Fitting a minibinder to shikimate kinase

A surface that mixes charged side chains with aromatic rings poses an awkward chemical problem. A binder has to cover the greasy parts while finding partners for the polar groups it cuts off from water. The site here, formed by helices and loops of a shikimate kinase from Mycoplasmatota, is such a surface. All structures and outcomes below are computed, and none has been measured.

The target sequence: MTNLINIFGSSGSGSTTLAKEISNKYDYYHIDVDDVLWEKTDPPFTSRRSDIKAREYLLKELLGKNKVVISGSLVGFGDDIKKDINLFVFINLDIETRIKRIEIRERERFGKRVLPGGDLYQKHMDFLEWVSNYETNPEYIRSRKQHLLWLEGVKCPVLKVTEELSINELMALVKPFI

The starting binder: QLKSLANKKKLKALEKAYPPFLEYAKENGVAVTVSEFKEFLKEMAAKHSDEKARFFAFAAPAYDDYDFFASR

This is the structural model for those sequences.
């Protein structure tokens, strides 16, 4: 029985969508790393918790839970629970697919605020640049290299997804482990 | 833009600090992780004086300052 699942990838990979589907269908408690790292504000993604506070928040959310699915990367603040994870899903999609999904998502969420002249435009452009650096950054900064190295030596199953799959196809890949 | 230049300086500092961290980790049996790298930078900033302290004091916050979007 898989008690703790971590689904992650660069932004725009669909990790949270898959985690929500697993939560809804198989009654896993969903923890979104965005909620762990960011205090709830408007606009969102404004006030980031320190690593110490984020780790404390994560451990509190895990306490007393039987089945948990975590969406997002645990690198840097969640290293002490890595050994407790029973299934990793690394969604490793190409940059063009991820950028397109991010642009659609942010336009739907924020509308004109992420367009030129909007109050979130510069943050949106900074975010897209940061996401683009995932491809080429070295291992000591957020990157594909960092995520691949973080998975080296783990003892549990690891599902690496490199193709754009539907939610039903992703659920079929995960089902044998639930 | 000034933010892009500031980011380049942060990345350069981390690049310079990483090989010393790898040696430290090897010598002390410390895991090569982002958490341990960040802790190494803080320890070096506290232990050294003069130019080394100033370098590590700049490098220590640079990771989080650059990786602001890490979960988004």
């Amino acid at each position: 029985m898989t008690n703790l699942i971590n689904i992650f990838g660069s932004s725009g990979s669909g990790s949270t969508t898959l985690a929500k589907e697993i939560s809804n269908k198989y009654d896993y408690y969903h923890i979104d790393v965005d909620d762990v790292l960011w205090e709830k504000t408007d606009p969102p993604f404004t006030s980031r918790r320190s690593d110490i506070k984020a780790r404390e928040y994560l451990l509190k959310e895990l306490l007393g839970k039987n089945k948990v699915v975590i969406s997002g990367s645990l690198v840097g603040f969640g290293d002490d629970i890595k050994k407790d994870i029973n299934l990793f899903v690394f969604i490793n999609l190409d940059i063009e697919t991820r950028i397109k999904r991010i642009e659609i998502r942010e336009r739907e969420r924020f509308g004109k605020r992420v367009l030129p002249g909007g109050d979130l435009y510069q943050k949106h452009m900074d975010f897209l640049e940061w996401v683009s650096n995932y491809e080429t950054n070295p291992e000591y900064i957020r990157s594909r290299k960092q995520h691949l190295l973080w998975l080296e030596g783990v003892k549990c199953p690891v599902l690496k997804v490199t193709e754009e799959l539907s939610i039903n196809e992703l659920m079929a890949l995960v089902k044998p482990f639930i | 833009q000034l933010k892009s230049l500031a980011n380049k300086k942060k990345l350069k500092a981390l690049e310079k600090a990483y090989p010393p961290f790898l040696e430290y980790a090897k010598e002390n049996g410390v895991a090569v992780t982002v958490s341990e790298f960040k802790e190494f930078l803080k320890e070096m900033a506290a232990k050294h004086s003069d130019e080394k302290a100033r370098f590590f004091a700049f490098a220590a916050p640079a990771y989080d300052d650059y990786d602001f979007f890490a979960s988004r």

The binder has 72 residues, arranged as three helices and a tail. Each trial alters the best design so far, called the reference, and is compared with it. Changes are always in the binder, and the residues they touch belong to the target.

The first trial is Y63L. Tyr63, in the third helix, packs against the target's Tyr140 and Ile141 and hydrogen bonds to Gln146. This variant's predicted binding is far weaker than that of the reference. It has no reliable placement on the target, so its contacts cannot be read. Leucine is shorter and lacks a hydroxyl, which suggests that being hydrophobic is not enough here.

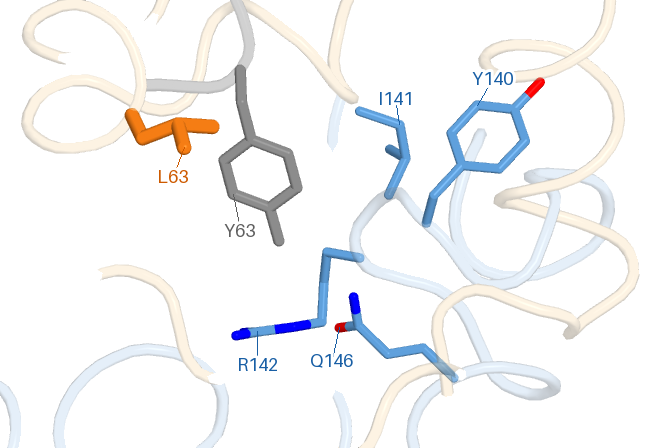
Y63L overlaid on the earlier pose near target Tyr140, Ile141, Arg142 and Gln146, with the old side chain gray, the new one orange and the target's residues blue. Dashes in these pictures mark polar contacts in a single prediction; the text counts only contacts that most of the models share.

F37W changes a phenylalanine in the second helix that also rests on target Tyr140. Set against the reference, the prediction is far worse. Again the binder's position is uncertain. The larger indole may not fit among the side chains gathered around Tyr140.

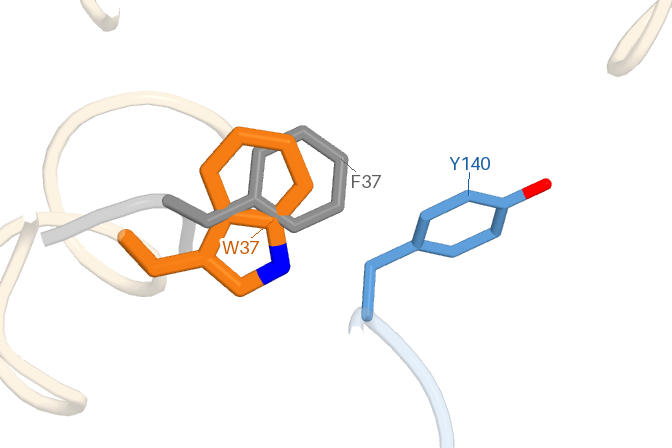
F37W overlaid on the earlier pose beside target Tyr140.

D67E/R72K alters two tail residues. Asp67 hydrogen bonds to target Trp130 and, through its backbone, to Arg48. Arg72 packs on Phe45 and Phe127, forms a salt bridge with Glu106 and makes a backbone hydrogen bond to Ser11. The pair appears to impair predicted binding severely, leaving no trustworthy pose. Both charges survive, so reach or shape probably matters, though either change could be responsible.

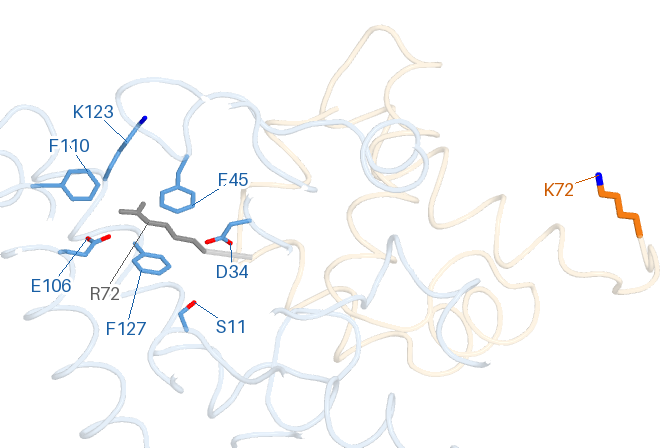
R72K overlaid on the earlier pose, with target residues including Ser11, Phe45, Glu106 and Phe127.

Y18L/R72N replaces the same arginine along with Tyr18, a first-helix residue that hydrogen bonds to target Glu139 and packs on it and Tyr140. After these changes, the binder is expected to lose much of its affinity. No dependable arrangement emerges. Like lysine, asparagine lacks the flat guanidinium group that suits aromatic neighbors, but the lost tyrosine could equally explain the result.

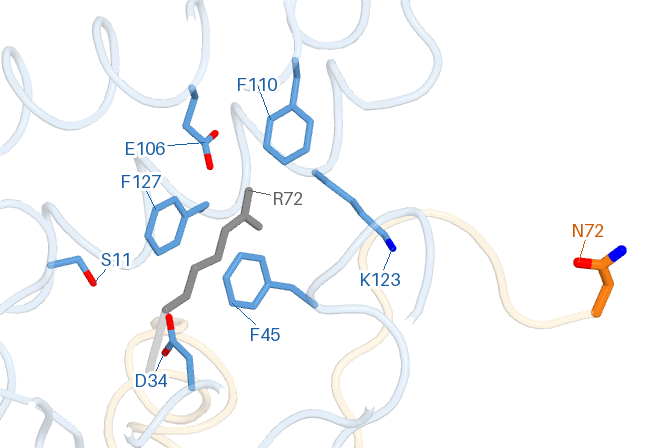
R72N overlaid on the earlier pose, with target residues including Ser11, Phe45, Glu106 and Phe127.

F69G removes a tail ring that lies against target Asp126, Phe127 and Trp130. Binding is predicted to be stronger than the reference's, and the change is kept. Gly69 makes a backbone hydrogen bond to Arg142. The binder's Asp67 gains a salt bridge with Arg48 and its Val34 reaches Gln146, while its Phe68 leaves Trp38. Glycine's flexibility plausibly lets the tail settle differently, repaying the lost packing.

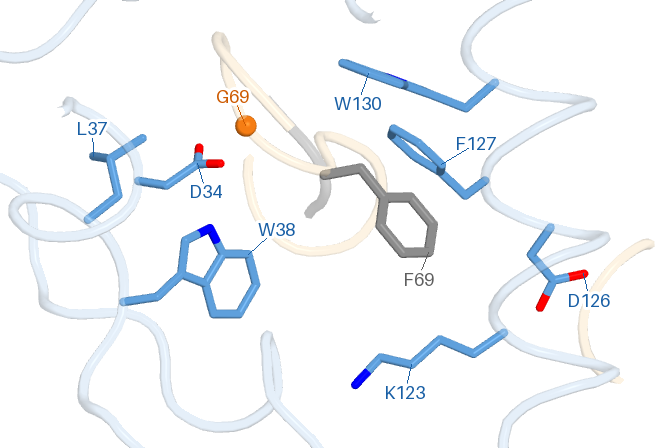
F69G, with target residues including Trp38, Asp126, Phe127 and Trp130.

S35L/K42R changes the second helix, where Ser35 touches target Gly76 and Lys42 has no lasting partner. The computed result is better than the reference, so both changes carry forward. Leu35 packs on Gly76 and Asp79, Arg42 forms a salt bridge with Asp51, and the binder's Lys38 gains a hydrogen bond to the Gly76 backbone. Added packing and charge pairing may both help, but their shares cannot be separated.

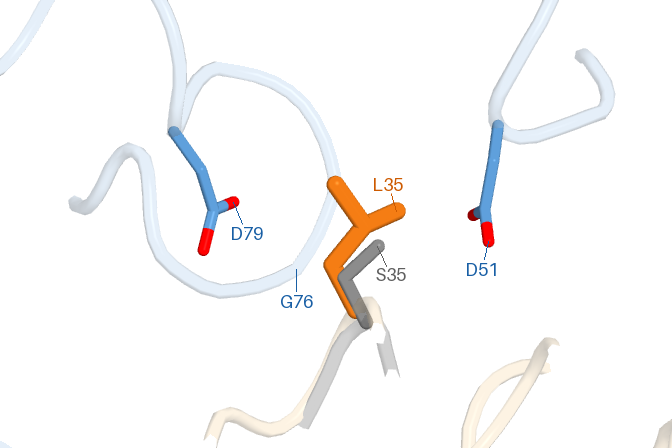
S35L near target Asp51, Gly76 and Asp79.

D67N takes the charge off Asp67, which now forms salt bridges with target Arg48 and Arg142. The change appears to damage predicted binding badly. The binder shifts, and Asn67 packs on Ile141 and hydrogen bonds to Gln146 and the backbone of Tyr140 and Arg142. These neutral bonds probably cannot replace an anion between two arginines.

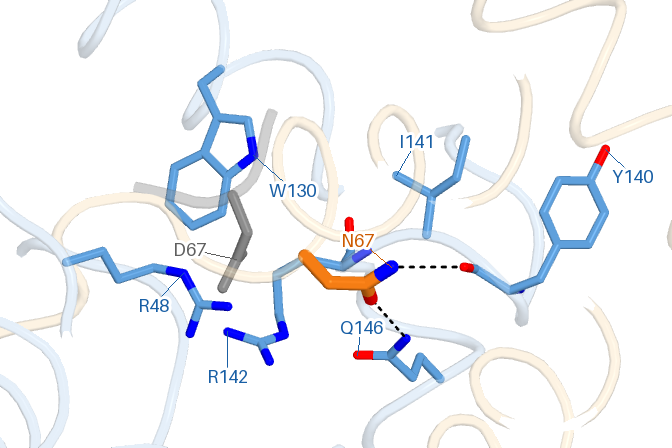
D67N, with target residues including Arg48, Tyr140, Arg142 and Gln146.

L35V/Y63L shortens Leu35, which sits on target Gly76 and Asp79, and again replaces the tyrosine touching Tyr140, Ile141 and Gln146. With these changes, the expected affinity falls far below the reference's. Val35 keeps both neighbors, whereas Leu63 only grazes Tyr140. Since Y63L was costly on its own, it is the likelier cause.

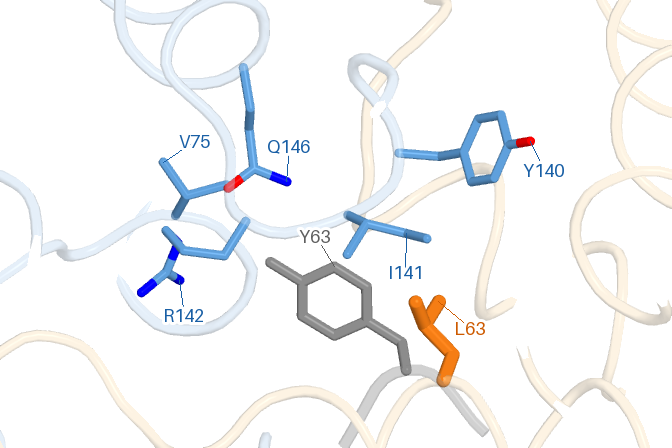
Y63L near target Val75, Tyr140, Ile141, Arg142 and Gln146.

F68Y adds a hydroxyl to Phe68, which by now occupies the target patch that Phe69 once covered: Asp126, Phe127 and Trp130. This variant's modelled binding is weaker than the reference's. Tyr68 stays on the two aromatic residues but loses Asp126, and the binder's Tyr63 lets go of Ile141 and Gln146. The hydroxyl may be hard to accommodate without moving the ring.

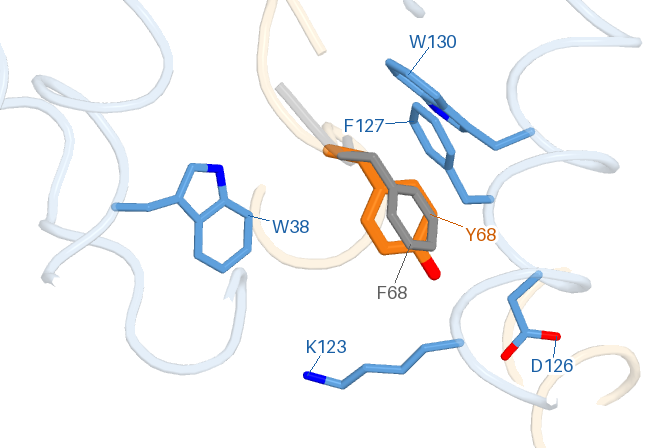
F68Y, with target residues including Asp126, Phe127 and Trp130.

A70L enlarges a tail alanine that nestles against the target's Val33, Gly72 and Ser73. Compared with the reference, the prediction is worse. Leu70 lies elsewhere, packing on Trp38, Phe45 and Phe127 with a backbone hydrogen bond to Ser11, and the binder's Asp67 loses its salt bridge to Arg48. Leucine is probably too large for the original niche, and moving it disturbs the tail.

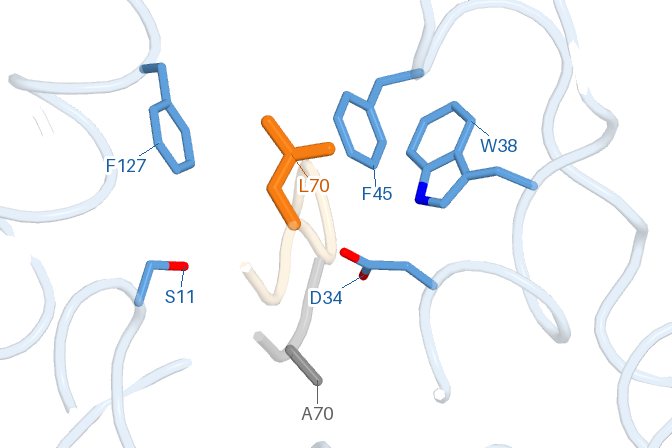
A70L, with the old binder overlaid on the new pose, near target Ser11, Asp34, Trp38, Phe45 and Phe127.

D64T changes a third-helix aspartate that packs against target Arg48 and forms a salt bridge with it, but also sits near the like-charged Asp51. The change appears to weaken predicted binding. Thr64 still touches Arg48 without the charge pairing, and the binder's Arg42 loses its bridge to Asp51. The attraction seems to be worth more than relief from the repulsion.

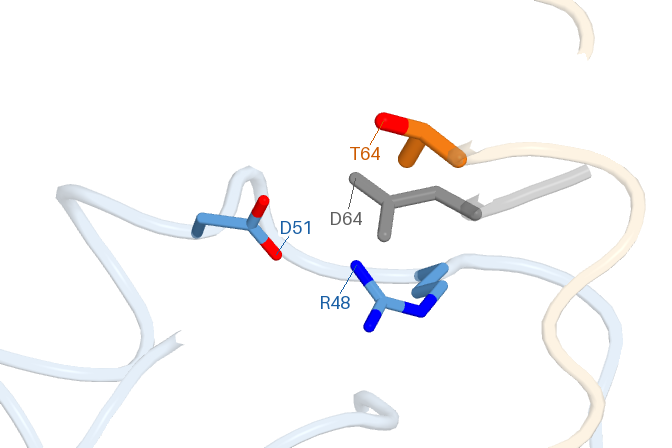
D64T beside target Arg48 and Asp51.

Y63K/F68M replaces two rings, Tyr63 on target Tyr140, Ile141 and Gln146, and Phe68 on Asp126, Phe127 and Trp130. After this pair, a large loss of affinity is predicted. Met68 keeps the same neighbors, while Lys63 leaves the tyrosine's partners and merely brushes Arg48. That points toward position 63, as with leucine, though it does not show that methionine is harmless.

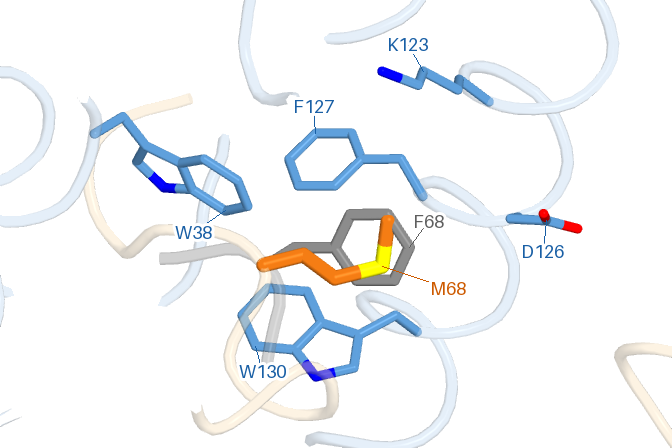
F68M, with target residues including Asp126, Phe127 and Trp130.

S71G trims a tail serine that hydrogen bonds to target Asp32 and Asp34. Predicted binding is stronger than the reference's, and this design takes its place. Gly71 makes only faint contact with Asp34 and Phe45. Elsewhere, the binder's Ala70 leaves Val33 and gains a backbone hydrogen bond to Trp38, its Tyr66 bonds to Asn137, and its Ser4 to Glu129. The local contacts do not explain the gain, but a freer backbone may let other residues sit better.

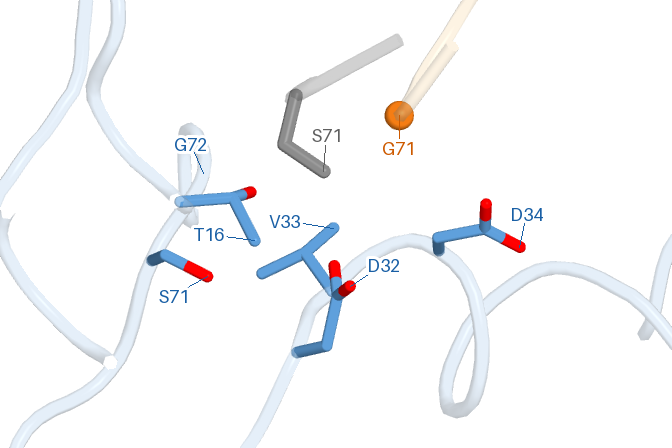
S71G in the binder, with target residues including Asp32, Val33 and Asp34.

D67N returns on this new reference, where Asp67 packs against target Arg48 and Arg142 and forms salt bridges with both. The computed outcome is far worse. Asn67 again turns toward Ile141, Gln146 and the backbone of Tyr140 and Arg142, and the binder's Phe68 loses Phe127. The repeat supports a need for negative charge here.

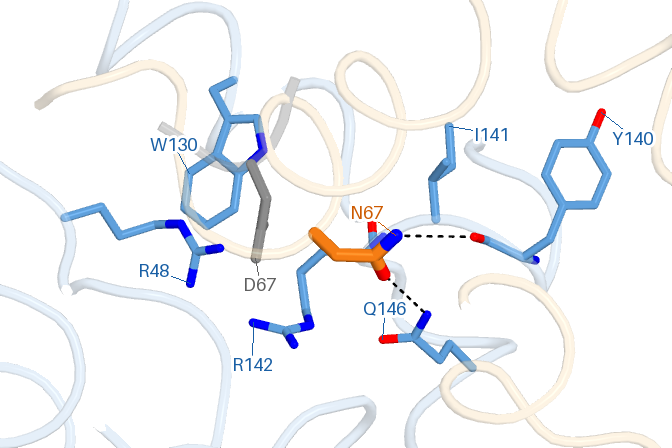
D67N, with target residues including Arg48, Ile141, Arg142 and Gln146.

F68Y also returns, with Phe68 still on target Asp126, Phe127 and Trp130. This time the change appears to cut predicted binding sharply. Tyr68 hydrogen bonds to the Asp126 backbone and stays on Trp130, but no longer packs on Asp126 or Phe127. In both tyrosine trials the ring gives up some of its patch, and a new hydrogen bond apparently does not compensate.

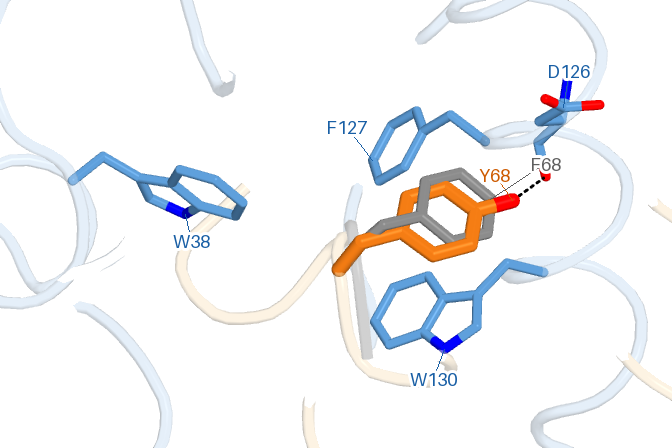
F68Y near target Trp38, Asp126, Phe127 and Trp130.

The best design overall carries S35L/K42R/F69G/S71G. It is predicted to bind far better than the start, and its interface is modelled with confidence.

Its sequence: QLKSLANKKKLKALEKAYPPFLEYAKENGVAVTVLEFKEFLREMAAKHSDEKARFFAFAAPAYDDYDFGAGR

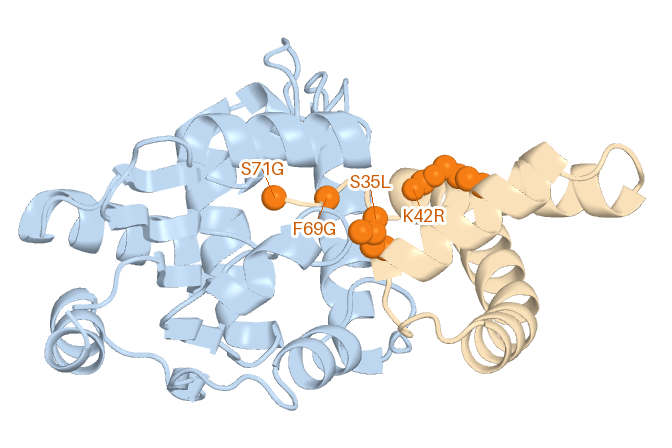
The whole final complex, with the target pale blue, the binder pale orange and the side chains that differ from the start as orange spheres.

The predictions favor a binder that surrounds the target's Tyr140 and Ile141 with well-fitted rings: tyrosine at 63, which also reaches Gln146, and phenylalanine at 37 in preference to tryptophan. The binder's Tyr18 and Tyr66 join this cluster, though neither is tested alone. On the target's Phe127 and Trp130, phenylalanine at 68 is favored over tyrosine.

Among the charges, the predictions favor aspartates at 64 and 67, both facing target Arg48 and the latter also Arg142. Arginine at 72, by target Glu106, is worth keeping, though it is only ever changed alongside another residue. Leucine at 35 and arginine at 42 are favored as a pair, meeting target Gly76, Asp79 and Asp51.

In the tail, small residues fare best, with glycine at 69 and 71 and alanine at 70. The changes to avoid, on these predictions, are neutralizing either aspartate, removing the ring at 63, and adding bulk at 37, 68 or 70.